The starting design was an antibody Fv set against a bacterial GDP-mannose 4,6-dehydratase sequence, with its heavy chain on two helical stretches and its light chain over the target's N-terminus and neighbouring strands.

Target: MTKRALITGITGQDGAYLSQFLLTKGYEVFGAVRRTSSINTGRLSELGVLDEINMVSMELAEITNIQRVVEEVEPDEIYNPR

Starting design: VH: QVQLQHSGGGLEQPGGSLRISCAASGFTLSIHLMSWVRQAPGKGLQWVSTIAADPDFIHYADSVRGRFTVSRDTSKNMVYLQMNSLRVEDTALYYCVKVSPKGDFWGQGTLVTVSS VL: DIQMTQSPATLSVSPGETVTLSCRASQSVRRGVAWYRHKAGQAPMILVSGYSPRQSGAPARFSGSGYGTEFTLTITSLQSEDFAVYYCLQSYSYPRTFGQGTKVEVK

In silico complex, binder last:
């Protein structure tokens, strides 16, 4: 079974390195990003992973939006790096 | 720009061996899934194998498991398919594929013909 | 192994028409289906994927739908380059498996 990982905060330092690592393991990698925040993909681009991940929009203020993202992605693993 | 350049195809006899190669340019084989897909004459597409950077992540179609070995050389940016114990039904156009959520890239393929 | 069954086997249509192609999986593959167009003499081109709808270079006239075992590809306003063979692929589990193809030909 192809494994899918959902990473919150994927544009942060730990999230970017985690995405690179999971890609080497054959994962499909999904990055949840806040709709209301400025999206800086510089770390992802520097690691060469930006075009290899799937970015999904998430509104942090609503639990139903988080549930929607999880239902849409159907992740096998969810990562919340600091 | 992404390019996948094939080499090594040709004619072989049943029971023989052949190695086909795929040279990647425009990206580095460091995080990407690479696949082999083939099409026999008059038939549809058939997935053959997939390899990731992790040496434990290799999968084969049942029809080739134990006979074919996929490998990669990141220093040369190459993917290889070693085909042993060839059979007539292995006759096909073999494609190397870079798998990506933003879109697959396919080489133009290399023909392998297995006949006596 | 998961078997993918495409229908119809052949579809005869005129340019400018809208068509829908079908693909059925022998067991649930969730959203893990991608569609390819394969024109003679060229490498296959990925059109749509259930988990990654943004496919580089794919025209907007292609849209995919489905979940579980039933999947469709819709092509609006067929162009001359769309007369080709179309394949669905499940990438949910290994071995990955293609459908047998649907040939779209000019009427």
């Amino acid at each position: 079974m192809t494994k899918r990982a959902l990473i919150t905060g994927i544009t942060g330092q730990d999230g970017a390195y985690l995405s690179q690592f999971l890609l080497t393991k054959g994962y499909e990698v999904f990055g949840a990003v806040r709709r209301t925040s400025s999206i800086n993909t510089g770390r992802l681009s520097e690691l060469g992973v930006l075009d290899e991940i799937n970015m999904v929009s998430m509104e942090l203020a609503e639990i139903t939006n988080i549930q929607r993202v999880v239902e849409e992605v159907e992740p096998d693993e969810i990562y919340n790096p600091r | 720009q992404v390019q996948l350049q094939h080499s090594g195809g040709g004619l072989e006899q049943p029971g023989g061996s052949l190695r086909i190669s795929c040279a990647a340019s425009g990206f580095t084989l460091s995080i990407h899934l690479m696949s082999w897909v083939r099409q026999a004459p008059g038939k549809g597409l058939q997935w053959v194998s997939t390899i990731a950077a992790d040496p434990d992540f290799i999968h084969y179609a049942d029809s080739v498991r134990g006979r074919f070995t996929v490998s990669r050389d990141t220093s040369k940016n190459m993917v290889y398919l070693q085909m042993n114990s060839l059979r007539v039904e292995d006759t096909a156009l073999y494609y190397c594929v870079k798998v990506s959520p933003k879109g697959d890239f396919w080489g133009q393929g290399t023909l392998v013909t297995v006949s006596s | 192994d998961i078997q993918m069954t495409q229908s119809p086997a052949t579809l005869s249509v005129s340019p400018g028409e809208t068509v829908t192609l079908s693909c059925r999986a022998s067991q649930s593959v969730r959203r893990g289906v991608a569609w390819y167009r394969h024109k003679a003499g060229q490498a296959p081109m990925i059109l749509v994927s259930g988990y990654s709808p943004r496919q580089s270079g794919a025209p907007a006239r292609f849209s995919g739908s489905g979940y579980g075992t039933e999947f469709t590809l819709t092509i609006t306003s067929l162009q001359s380059e769309d007369f080709a063979v179309y394949y669905c692929l499940q990438s949910y589990s290994y071995p990955r498996t293609f459908g047998q193809g649907t040939k779209v030909e000019v009427k």

The structures and all effects on binding were computed predictions, not measurements. Binder residues carry H: or L: and are numbered sequentially along each chain; unprefixed residues are the target's.

H:I31 lay against L23, V49 and E52, while H:D54 met a helix end, hydrogen bonding to the T24 backbone and forming a salt bridge with K25. CDR-H3 covered D51 through N54, with H:K98 pairing with E52. L:Y51 rested on R4 and F30 and hydrogen bonded to E74, while the backbones of L:S91 and L:Y92 held T2.

The first step, L:Y51→F, gave a variant predicted to bind no differently from the start. Removing the hydroxyl cost the hydrogen bond to E74, and the ring left R4 but kept F30 and picked up E72 and V73. The new packing may have offset the lost bond.

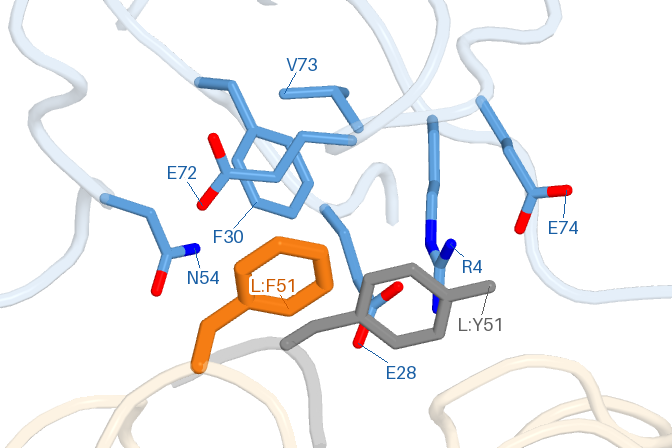
L:Y51→F near R4, F30 and E74, with the old side chain gray, the new one orange and target residues blue. Only one of the repeated predictions is pictured each time, with dashes for its possible hydrogen bonds; the description keeps to bonds found in a majority of the models.

The H:L33→V + L:Y51→F variant engaged the target about as strongly in the model as the running best did. L:F51 again traded R4 and E74 for E72 and V73, this time also reaching V56. H:L33 had only grazed G26, and valine merely brushed L23 and G26, so little seemed at stake there.

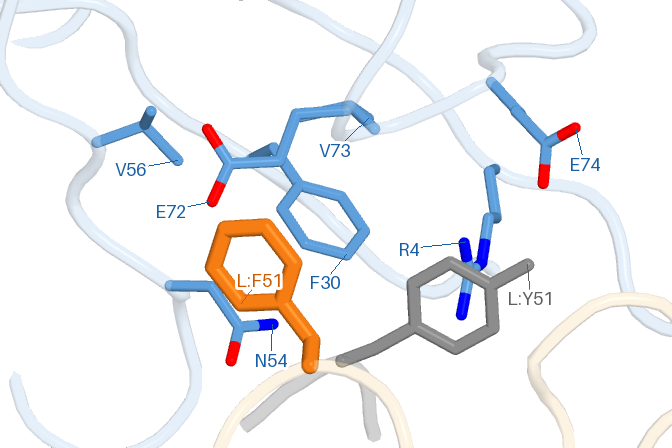
L:Y51→F among R4, F30, V56, E72, V73 and E74.

With H:A53→G, affinity was estimated to be close to that of the running best. Losing the methyl loosened this CDR-H2 residue's contact with T24, while H:I31 gained Q20 and gave up E52. It looked like an even exchange.

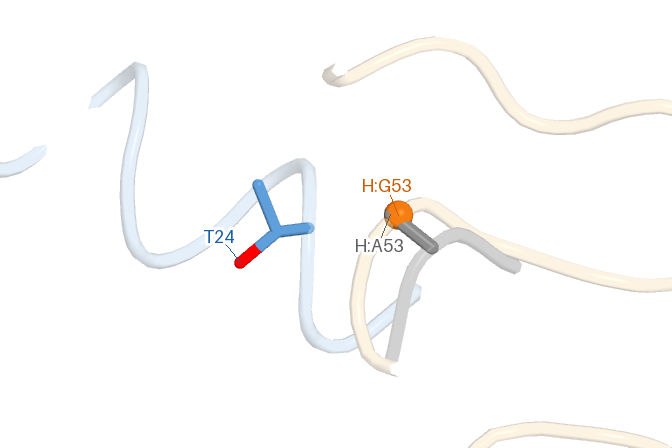
H:A53→G beside T24.

The H:I31→V + L:S93→Y variant was predicted to be a stronger binder, and became the running best. Valine kept the hydrophobic contacts with L23 and V49 but no longer reached E52, and H:H32 lost its hydrogen bond to that glutamate. In CDR-L3, tyrosine settled against M1, which serine had hardly reached, and an unfavourable approach of L:R30 to R4 disappeared. Covering the methionine plausibly helped, but neither swap could be credited alone.

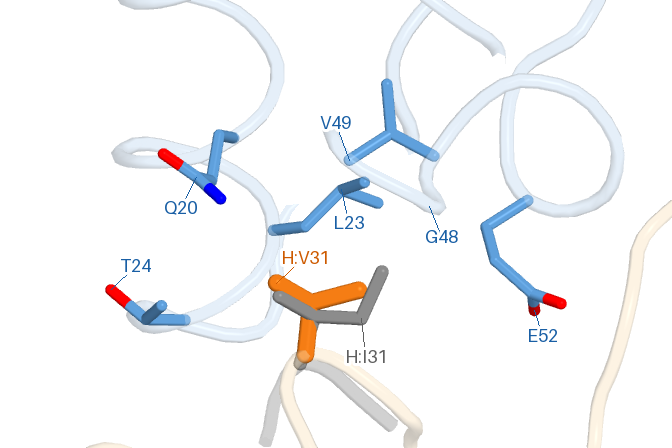
H:I31→V near L23, V49 and E52.

Tried on this new background, H:A53→G engaged the target more strongly in the model than the running best did, and was carried forward. Glycine again made little contact with T24, but now H:V31 and H:D54 both closed onto that threonine, and H:V31 reached Q20, although L:R31 slipped off E72. Removing the methyl apparently let the neighbours sit closer to the helix. Since the same swap had been neutral earlier, its value seemed to depend on the swaps just adopted.

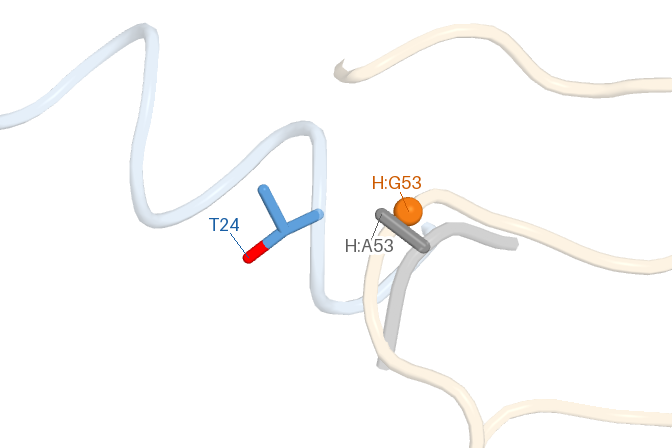
H:A53→G next to T24.

The L:Y94→L variant's affinity was estimated to be far lower than that of the running best. Both side chains only skimmed T2, and the visible loss was a hydrogen bond from L:R96 to T2. That hardly explained so large a drop; the ring may have been supporting the shape of CDR-L3.

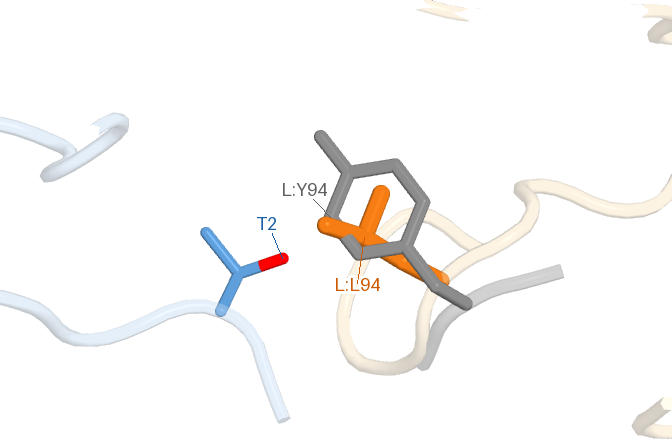
L:Y94→L near T2.

The H:D54→P + L:S91→V variant was predicted to be a far weaker binder than the running best. Proline, with neither an amide hydrogen nor a charge, lost the backbone bond to T24 and the salt bridge to K25, and was left just brushing T24. L:V91 kept the backbone bond to T2. The contacts pointed to the proline, though a cost from the valine could not be excluded.

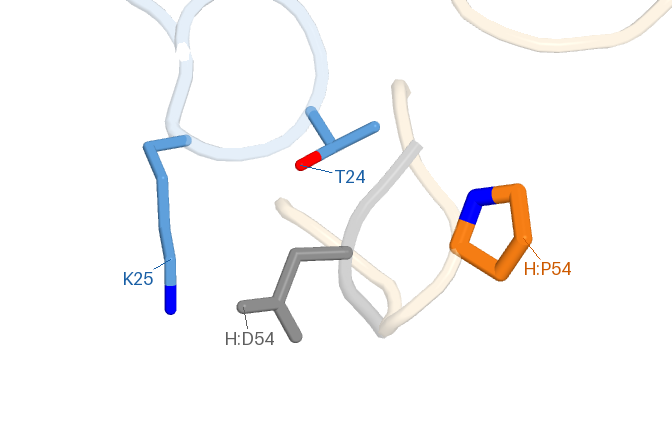
H:D54→P beside T24 and K25.

In the next step, L:R96→L was modelled as engaging the target about as strongly as the running best did. The arginine's hydrogen bond to T2 vanished, and leucine found no lasting contact. That bond thus appeared dispensable, and its loss was unlikely to explain the L:Y94→L result.

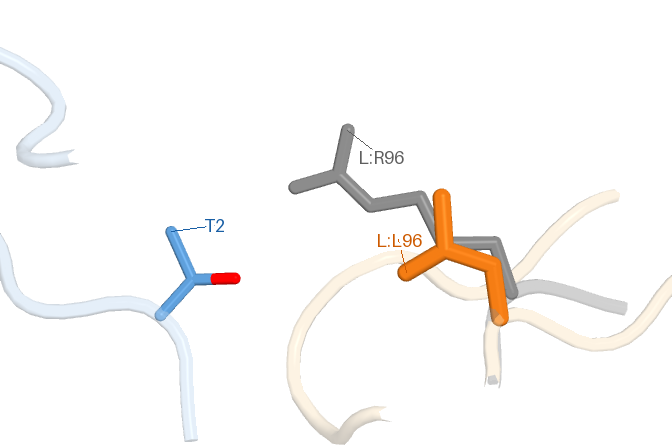
L:R96→L near T2.

For H:G53→S + L:R96→S, estimated affinity was lower than that of the running best. H:S53 pressed against T24, and H:V31 and H:D54 both lost their packing there, reversing what glycine had brought. A restored bond from H:H32 to E52 and contact of L:R31 with E72 did not make up for it. L:S96 lost the bond to T2, but so had the tolerated leucine, making crowding at H:53 the likelier cause.

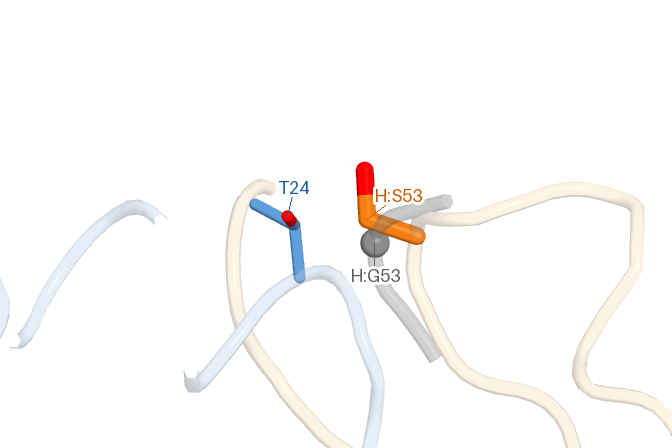
H:G53→S against T24.

The H:P101→L variant was a weaker predicted binder than the running best. Proline had fitted against E52, I53 and N54, whereas leucine reached over to E28 and F30. H:H32 and H:S100 gained hydrogen bonds to E52, yet H:V31 pulled away from Q20 and T24, and H:D54 packed less well on T24. The compact, rigid proline probably helped seat the heavy chain as a whole.

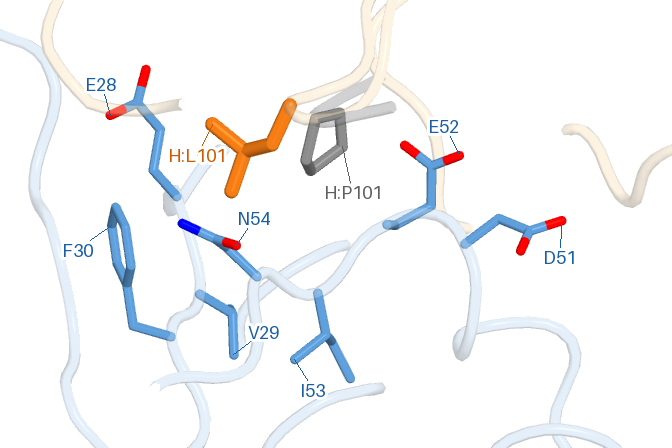
H:P101→L with E28, F30, E52, I53 and N54.

With H:D54→L, the binder was computed to engage the target less strongly than the running best did. Leucine could not pair with K25, and it also lost the backbone bond and close fit to T24, despite having an amide hydrogen. As with proline, the whole group of contacts went together, suggesting that the aspartate anchored this loop at the helix end.

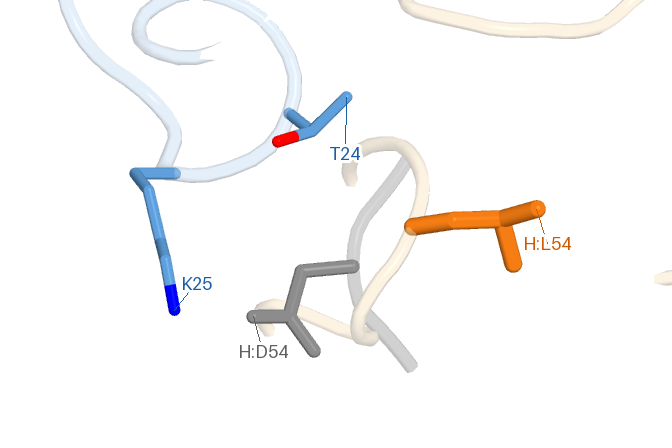
H:D54→L by T24 and K25.

The H:K102→N + L:R31→E variant's affinity was estimated to be lower than that of the running best. Asparagine gave up the lysine's salt bridge to D51, and H:S100 lost its bond to the D51 backbone. L:E31, replacing an arginine that only brushed E72, gained a salt bridge to R4 but came close to the like-charged E74, while L:Y51 left R4 and gained V56. Both swaps removed positive charge facing acidic surface, so either could have been responsible.

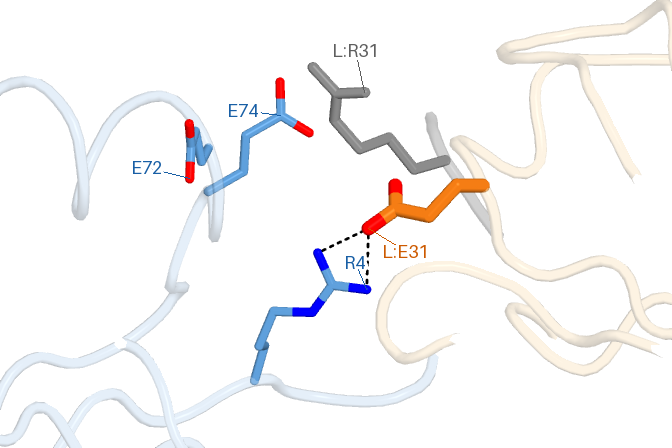
L:R31→E among R4, E72 and E74.

Returning to L:Y51→F gave a variant predicted to be no different from the running best in binding. In this background the tyrosine had been hydrogen bonding to the backbone of E72 and V73. Phenylalanine lost those bonds and R4 but stayed against F30, E72 and V73, again suggesting that the hydroxyl was optional.

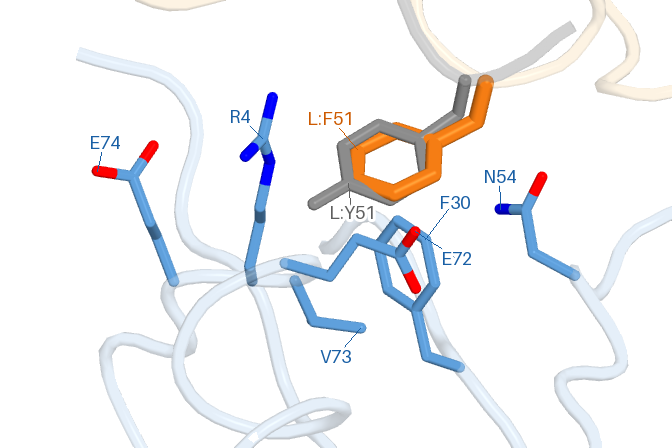
L:Y51→F with R4, F30, E72 and V73.

The H:L33→I variant engaged the target, by prediction, about as strongly as the running best did. Isoleucine sat more firmly against G26, and L:R31 regained E72, to no evident benefit. This CDR-H1 position seemed indifferent among the aliphatic residues tried.

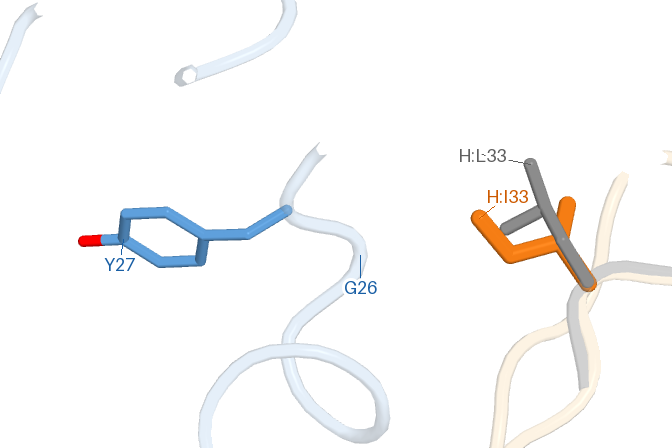
H:L33→I near G26 and Y27.

For L:Y92→F, affinity was estimated to be close to that of the running best. Phenylalanine kept the contact with M1 and the backbone bonding to T2, and L:R31 touched E72. None of this needed the tyrosine's hydroxyl.

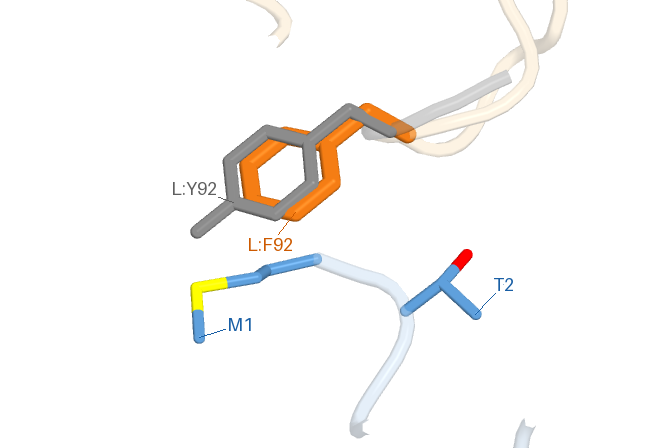
L:Y92→F beside M1 and T2.

The L:Y92→L variant was predicted to be a stronger binder, and became the running best. Leucine held M1 and T2 just as the rings had, but L:R31 now hydrogen bonded to the E71 backbone as well as lying against E72. Phenylalanine had also brought the E72 contact without a gain, so the E71 bond was the distinguishing feature. A smaller side chain may have let CDR-L1 settle closer, though the local contacts did not show why.

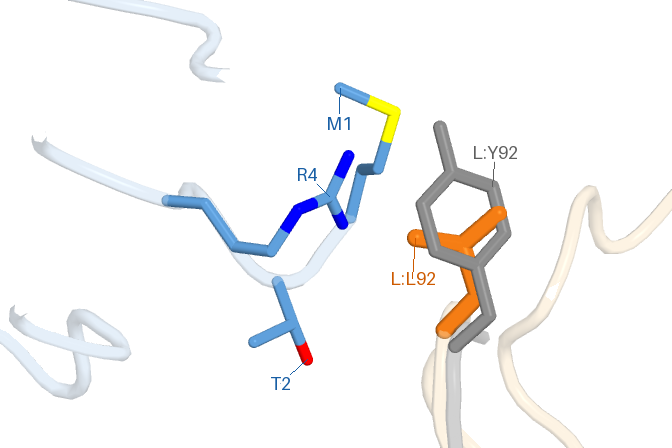
L:Y92→L with M1, T2 and R4.

The L:P53→T variant was modelled as engaging the target about as strongly as the running best did. Proline had made no consistent contact, and threonine only grazed N54 and M55, so this CDR-L2 position appeared peripheral. The swap was not kept.

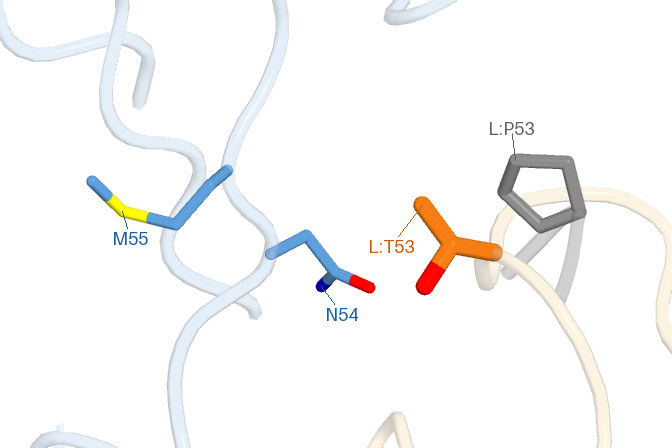
L:P53→T near N54 and M55.

The best design overall carried H:I31→V + H:A53→G + L:Y92→L + L:S93→Y. It was predicted to bind far more strongly than the start, with a confidently modelled interface.

Final design: VH: QVQLQHSGGGLEQPGGSLRISCAASGFTLSVHLMSWVRQAPGKGLQWVSTIAGDPDFIHYADSVRGRFTVSRDTSKNMVYLQMNSLRVEDTALYYCVKVSPKGDFWGQGTLVTVSS VL: DIQMTQSPATLSVSPGETVTLSCRASQSVRRGVAWYRHKAGQAPMILVSGYSPRQSGAPARFSGSGYGTEFTLTITSLQSEDFAVYYCLQSLYYPRTFGQGTKVEVK

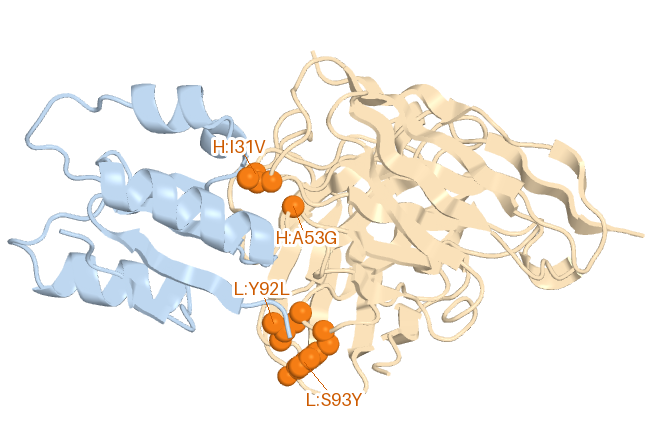
The whole final complex, with the target pale blue, the binder pale orange and the side chains that differ from the start as orange spheres.

For this target, the predictions favoured a close fit to the helix running from Q20 to K25. That meant valine at H:31 against L23 and V49, glycine at H:53 to leave room at T24, and aspartate at H:54 to hold the T24 backbone and pair with K25. They favoured proline at H:101 over E52 through N54, and the best design kept positive charge facing the acidic patches: H:K98 at E52, H:K102 at D51 and L:R31 by E71 and E72.

At the N-terminus, the favoured arrangement was CDR-L3 backbone bonding to T2, with leucine at L:92 and tyrosine at L:93 covering M1, and L:Y94 retained despite its slight contact. Either aromatic served at L:51, and conservative changes at H:33, threonine at L:53 and leucine at L:96 made little difference. The predictions argued against leucine at H:54, H:101 or L:94 and, less cleanly because the swaps came in pairs, against proline at H:54, serine at H:53 and stripping positive charge from H:102 and L:31.